Target, an aspartyl protease from Myroides indicus: MVTAIYCFLVNCTTFIQYLYKCTTGNIINNKSYIHSFYLQSGYSGGLLYDNQFSDTNLLPGKLKIIEKKILKNSYGQEIIIKQGVLPQMKIGNLQMENVLAGFFTGDIKNQKYSLFGADLLKRFNWIFDVDRKIAYIQPSKLFNSDY

Starting minibinder: MGYFIDEDGTLILILPPNEDDVQVRRVSRDEDGRYVAQNVDDPDEPPLPAEFFYDSDGDPALISVQLPNGEDLFVVLF

Predicted structure:
Amino acid sequence: MVTAIYCFLVNCTTFIQYLYKCTTGNIINNKSYIHSFYLQSGYSGGLLYDNQFSDTNLLPGKLKIIEKKILKNSYGQEIIIKQGVLPQMKIGNLQMENVLAGFFTGDIKNQKYSLFGADLLKRFNWIFDVDRKIAYIQPSKLFNSDY
Amino acid sequence: MGYFIDEDGTLILILPPNEDDVQVRRVSRDEDGRYVAQNVDDPDEPPLPAEFFYDSDGDPALISVQLPNGEDLFVVLF
């Protein structure tokens, strides 16, 4: 099934690469949180929430956490990232269950933009219409892959 | 925000617009060996300080770029 989603094109005058955003419904306990995500093949996970969205909606306490990483700089300062499981996500007319969703937590957190990573990108076939700022998506053969 | 590694092995950051335009920045080392992110479209703009964060295996996992307003912007590398 092919569905069209709005993909906001961000200006990319110096490189051929474009920044696209898509909107998803992030569904937990029958409540839907609508949010926009940059499509980012360089992020290997699924969703990565910006901190304003995750904190405002109290998402850290609502997700089943399956992984925690501690990142350190050369001065020993720490950044903590957790990976949770989003029960359901809607994108256009499609929906998925058990979607990987990460967020930064702790005293040092400053993720300003939400990401839609490679783990999710691979689950769809994408046709971008740059002029109309839309993408047509359909499930790929990897749609039901484990994360 | 995103990134890629160019043909020369250089980390290129693609930062969402703060105001109007996407910023593309090249990560390099300055004369003191510190990492900086230089605007590829404006060579006269001073490079922004940048700092890597590493996972427990010692692999780079995030780069933090200090914006002119003093805030840090995270770019995830994994």

The structures and effects described here come from a structural model, so they are plausible predictions that no experiment has checked.

The first mutant, F74→Y in the binder's seventh strand, leaves computed binding about where it started. Both rings lie against target I79, F104 and N110, with tyrosine touching target I108 in place of K109. The added hydroxyl seems to bring no net benefit, and the starting design remains the baseline.

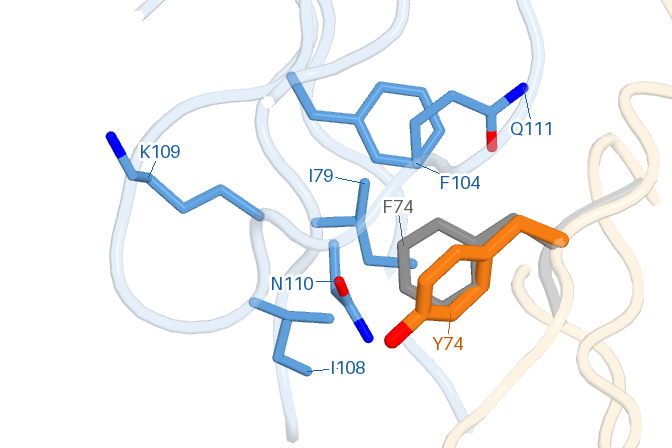
F74→Y, with the old side chain in gray, the new one in orange and target residues, including I79, F104 and N110, in blue. In every panel, a dashed line is a polar contact in that particular model; only those that persist from model to model count as bonds in the text.

Y54→R, in the fifth strand, makes no appreciable difference to predicted binding and is not kept. Either residue forms a backbone-to-backbone hydrogen bond with target K72, which probably explains why an aromatic side chain can be exchanged for a charged one.

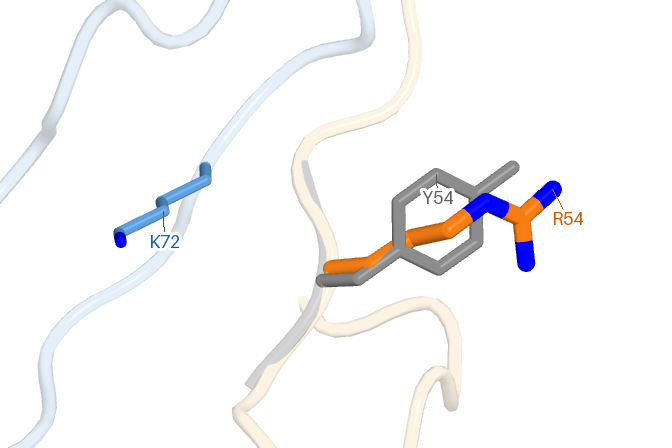
Y54→R beside target K72.

With V76→N, in the seventh strand, computed binding goes down sharply. Valine sits against target Y43 and F104, whereas asparagine keeps only Y43, and the backbone hydrogen bond from binder D72 to target N110 also disappears. A polar amide is probably a poor match for these aromatic rings, and asparagine generally suits a strand less well than valine does. The baseline keeps V76.

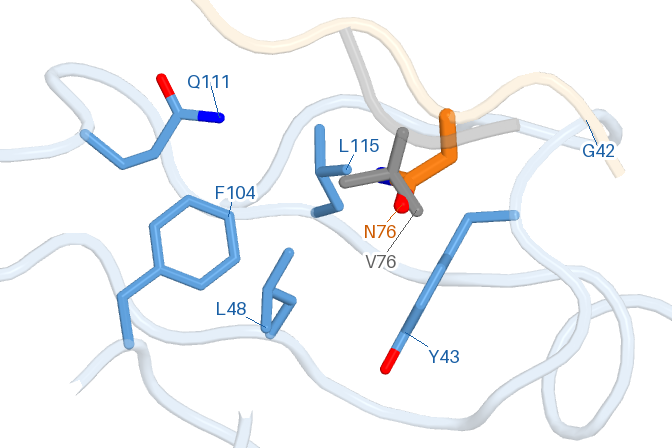
V76→N among target residues including Y43, F104 and L115.

The loop mutation D41→S is predicted to leave binding essentially unchanged. Serine still hydrogen-bonds to target T14, though it no longer nestles against it as aspartate does. A small neutral partner for that threonine appears sufficient, but the mutation is not carried forward.

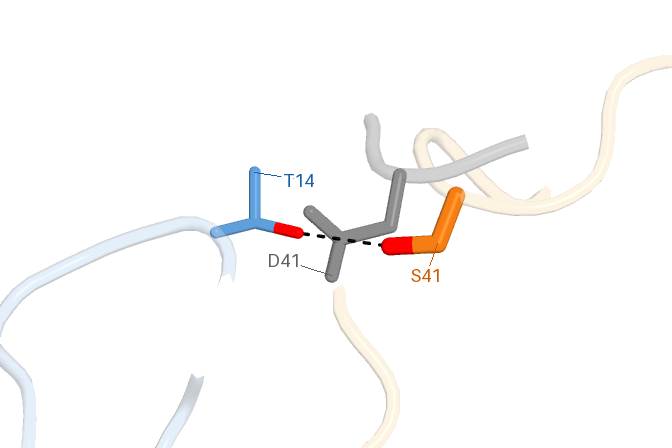
D41→S next to target T14.

Computed binding also holds steady with D72→G, in the seventh strand. The hydrogen bond to target N110 uses the binder's backbone, so it survives removal of the side chain. Elsewhere, binder G2 loses its hydrogen bond to target Q40 at no evident cost. The baseline stays as it is.

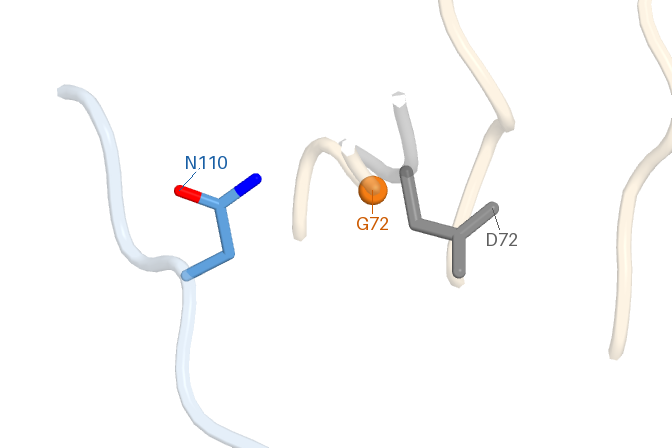
D72→G alongside target N110.

F78→N, at the binder's C-terminus, comes out about level in predicted binding and is set aside. Phenylalanine rests on target Y43 and I81 and bonds to target S44 through its backbone. Asparagine gives up that packing but still has a hydrogen bond to S44. New contacts elsewhere, including binder V76 with target L115, may make up the difference.

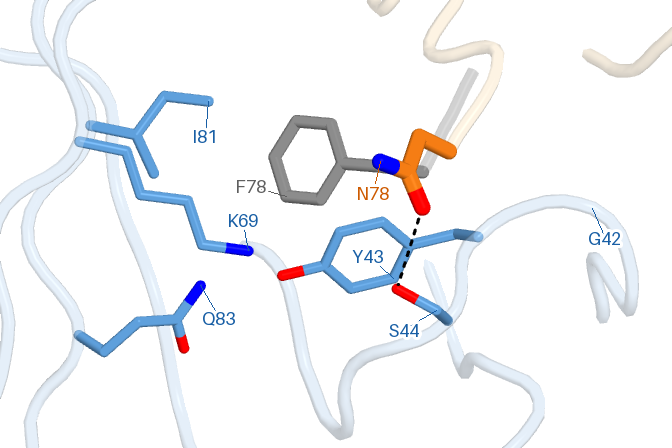
F78→N near target Y43, S44 and I81.

F74→W is predicted to strengthen binding, and this mutant becomes the baseline. Tryptophan retains phenylalanine's contacts with target I79, F104, K109 and N110 and reaches I108 as well. The larger indole ring probably covers this partly hydrophobic patch more fully, touching I108 without giving up K109 as tyrosine does. The gain comes even though binder L62 loses contact with target L71.

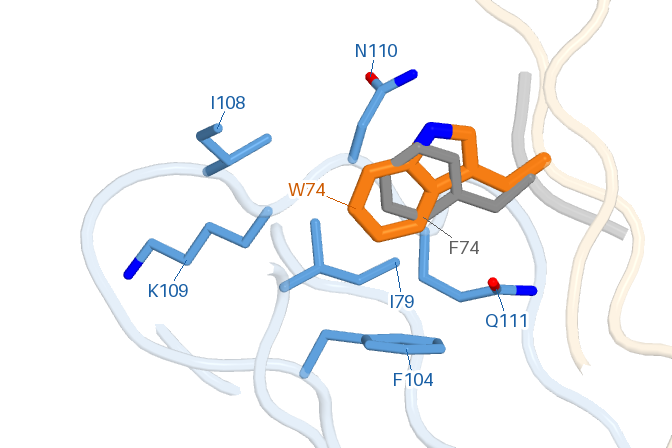
F74→W with target I79, F104, I108, K109 and N110.

On the new baseline, W74→Q sends computed binding down steeply. Glutamine forms a hydrogen bond to target N110 but loses the ring's packing, including that against target I79, F104 and I108. A polar contact apparently cannot replace so much buried nonpolar surface, so W74 stays.

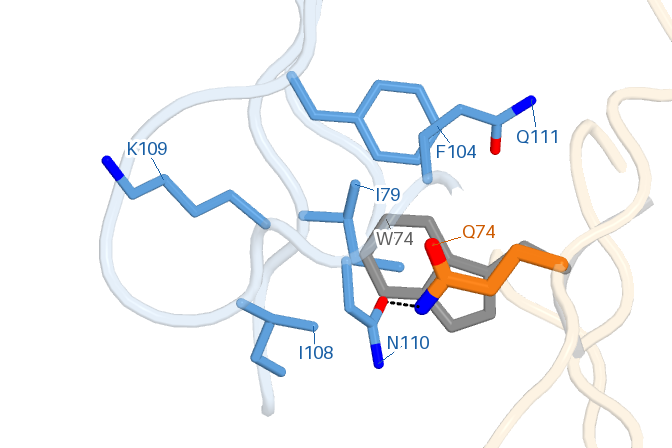
W74→Q with target I79, F104, I108 and N110.

E71→Q, in the seventh strand, has little effect on predicted binding and is not adopted. Removing the charge turns a salt bridge with target K112 into a glancing contact. That pairing seems to contribute little, as is common when water competes for the charged groups.

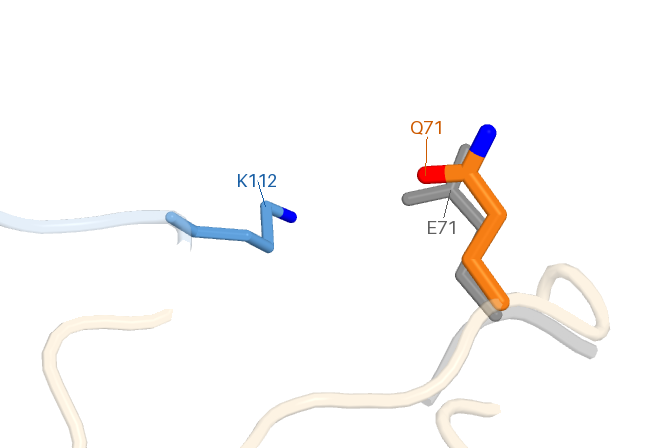
E71→Q beside target K112.

The W74→M mutant is predicted to weaken binding. Methionine touches target F104, N110 and Q111, but misses I79, I108 and K109, which tryptophan reaches. This suggests that hydrophobicity alone is not enough, because a thin, flexible chain cannot cover the same area as a broad ring. Tryptophan remains in the baseline.

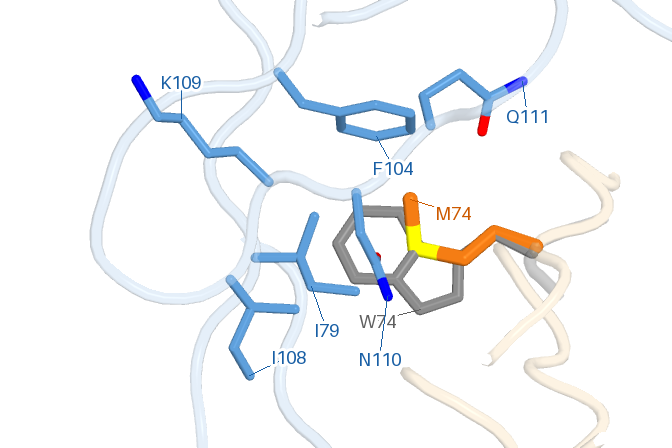
W74→M among target I79, F104, N110 and Q111.

With Y54→W, computed binding hardly moves, and tyrosine is retained. The main-chain hydrogen bond to target K72 persists, and the bigger ring finds no new partner. Together with the arginine mutant, this points to a position that contributes through its backbone.

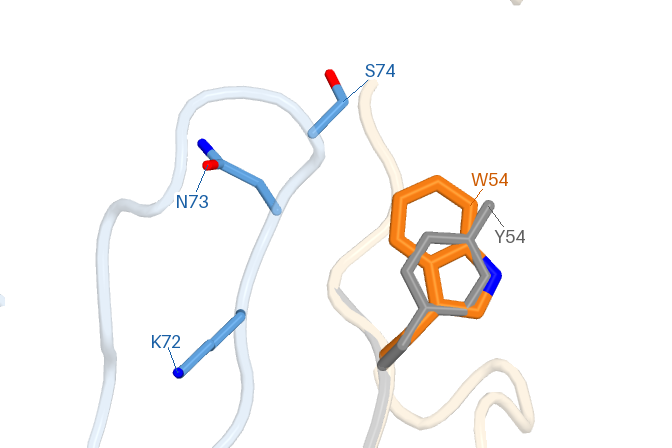
Y54→W near target K72, N73 and S74.

G2→Y, in the first strand, gives much the same predicted binding as the baseline. Glycine's backbone hydrogen bond to target Q40 is replaced by tyrosine leaning against that residue, while the backbone of binder P16 gains a hydrogen bond to target Y113. These changes may roughly cancel, and the mutation is dropped.

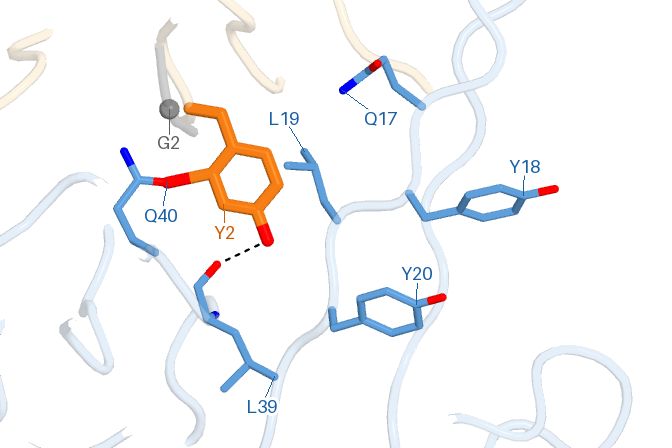
G2→Y with nearby target residues, including Q17, L19 and Q40.

Computed binding goes down with L77→Y, in the binder's C-terminal loop. Leucine only grazes target G42, and tyrosine makes no lasting contact with the target. Binder F4 and P16 actually pick up contacts, so the interface offers no clear explanation for the decline. L77 is kept.

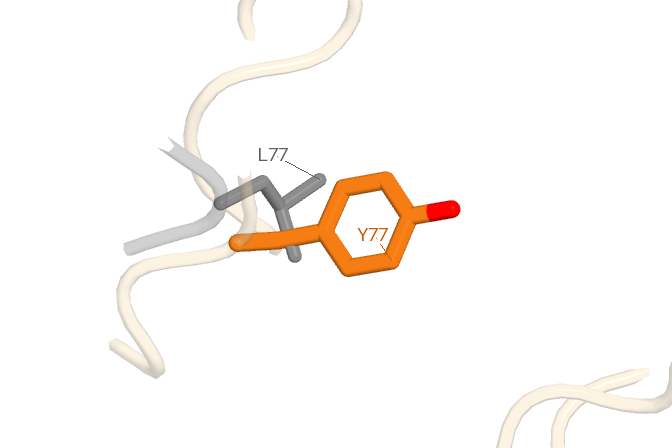
L77→Y, with no target residue close enough to draw.

D42→N, also in a loop, is neutral for predicted binding. Neither residue has a consistent contact with the target. Its binder neighbors V40 and D41 make additional contacts with target T14, but these bring no clear gain, and the baseline is unchanged.

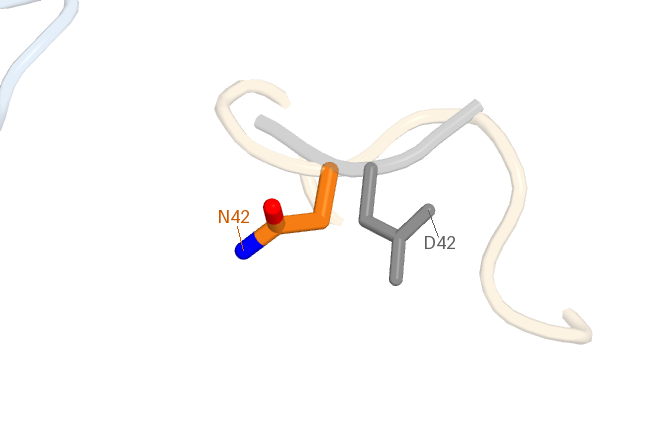
D42→N, with no target residue within drawing range.

With the loop mutation P16→M, computed binding goes up. In the baseline, proline touches only target Y113. Methionine lies against target L19, Y38 and Y113, and its backbone hydrogen-bonds to Y113. Nearby, binder P17 gains a backbone hydrogen bond to target K112, and binder E19 forms a salt bridge with target K21. The longer nonpolar side chain probably fits this leucine and tyrosine surface better, and removing proline's constraint may help the loop settle. M16 joins W74 in the baseline.

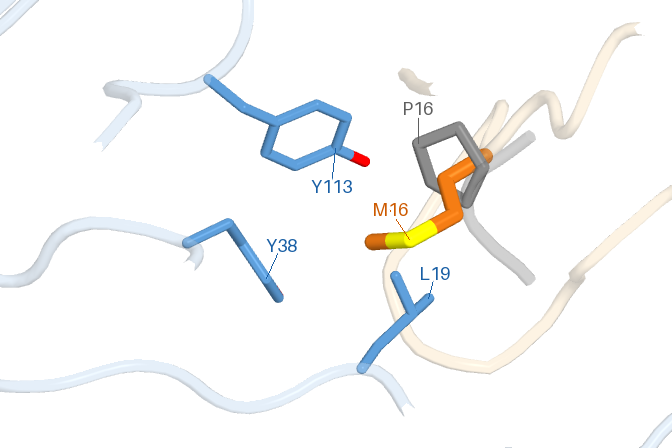
P16→M with target L19, Y38 and Y113.

D41→E produces no real change in computed binding and is not kept. In this baseline, aspartate hydrogen-bonds to target T13 and T14 and rests against T14, while the longer glutamate keeps just the bond to T13. As with serine, some polar link to these threonines seems to be adequate.

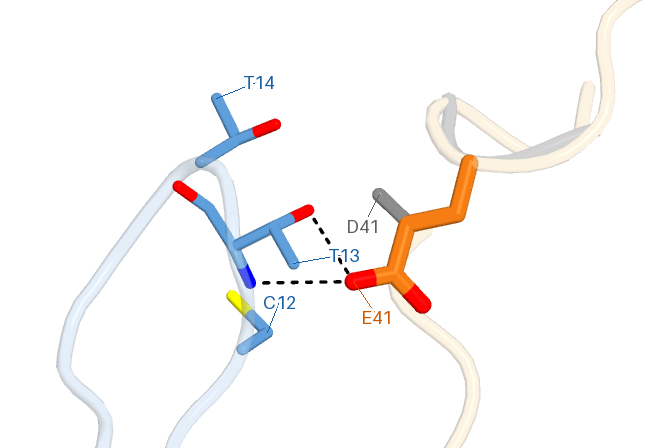
D41→E beside target C12, T13 and T14.

The best design overall is P16→M/F74→W, which has a confidently modelled interface and is predicted to bind much more strongly than the start.

Its sequence: MGYFIDEDGTLILILMPNEDDVQVRRVSRDEDGRYVAQNVDDPDEPPLPAEFFYDSDGDPALISVQLPNGEDLWVVLF

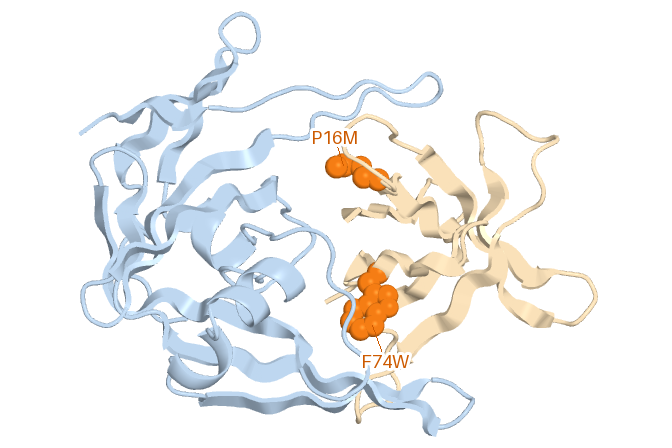
The final complex, with the target in pale blue, the binder in pale orange and the side chains that differ from the start as orange spheres.

For this target, the predictions favor good coverage of two largely nonpolar surfaces. Around target I79, F104 and I108, binder position 74 does best with a broad aromatic ring: tryptophan is ahead of phenylalanine and methionine, and far ahead of glutamine. Next to it, binder position 76 favors hydrophobic valine over asparagine against target Y43 and F104. The other surface, formed by target L19, Y38 and Y113, favors methionine over proline at binder position 16.

The modelled interface also includes binder F53 against target L71 and I79, and binder L62 against target I79 and F104, though neither position is tested by mutation. Binder positions 54 and 72 supply backbone hydrogen bonds and tolerate the side chains tried, and position 41 accepts aspartate, serine or glutamate as a hydrogen-bonding partner. The charge on binder E71 and the ring of binder F78 each appear dispensable.

The predictions argue against polar amides at binder positions 74 and 76, and against tyrosine at 77. They favor keeping M16, W74 and V76, along with the backbone hydrogen bonds to target K72 and N110.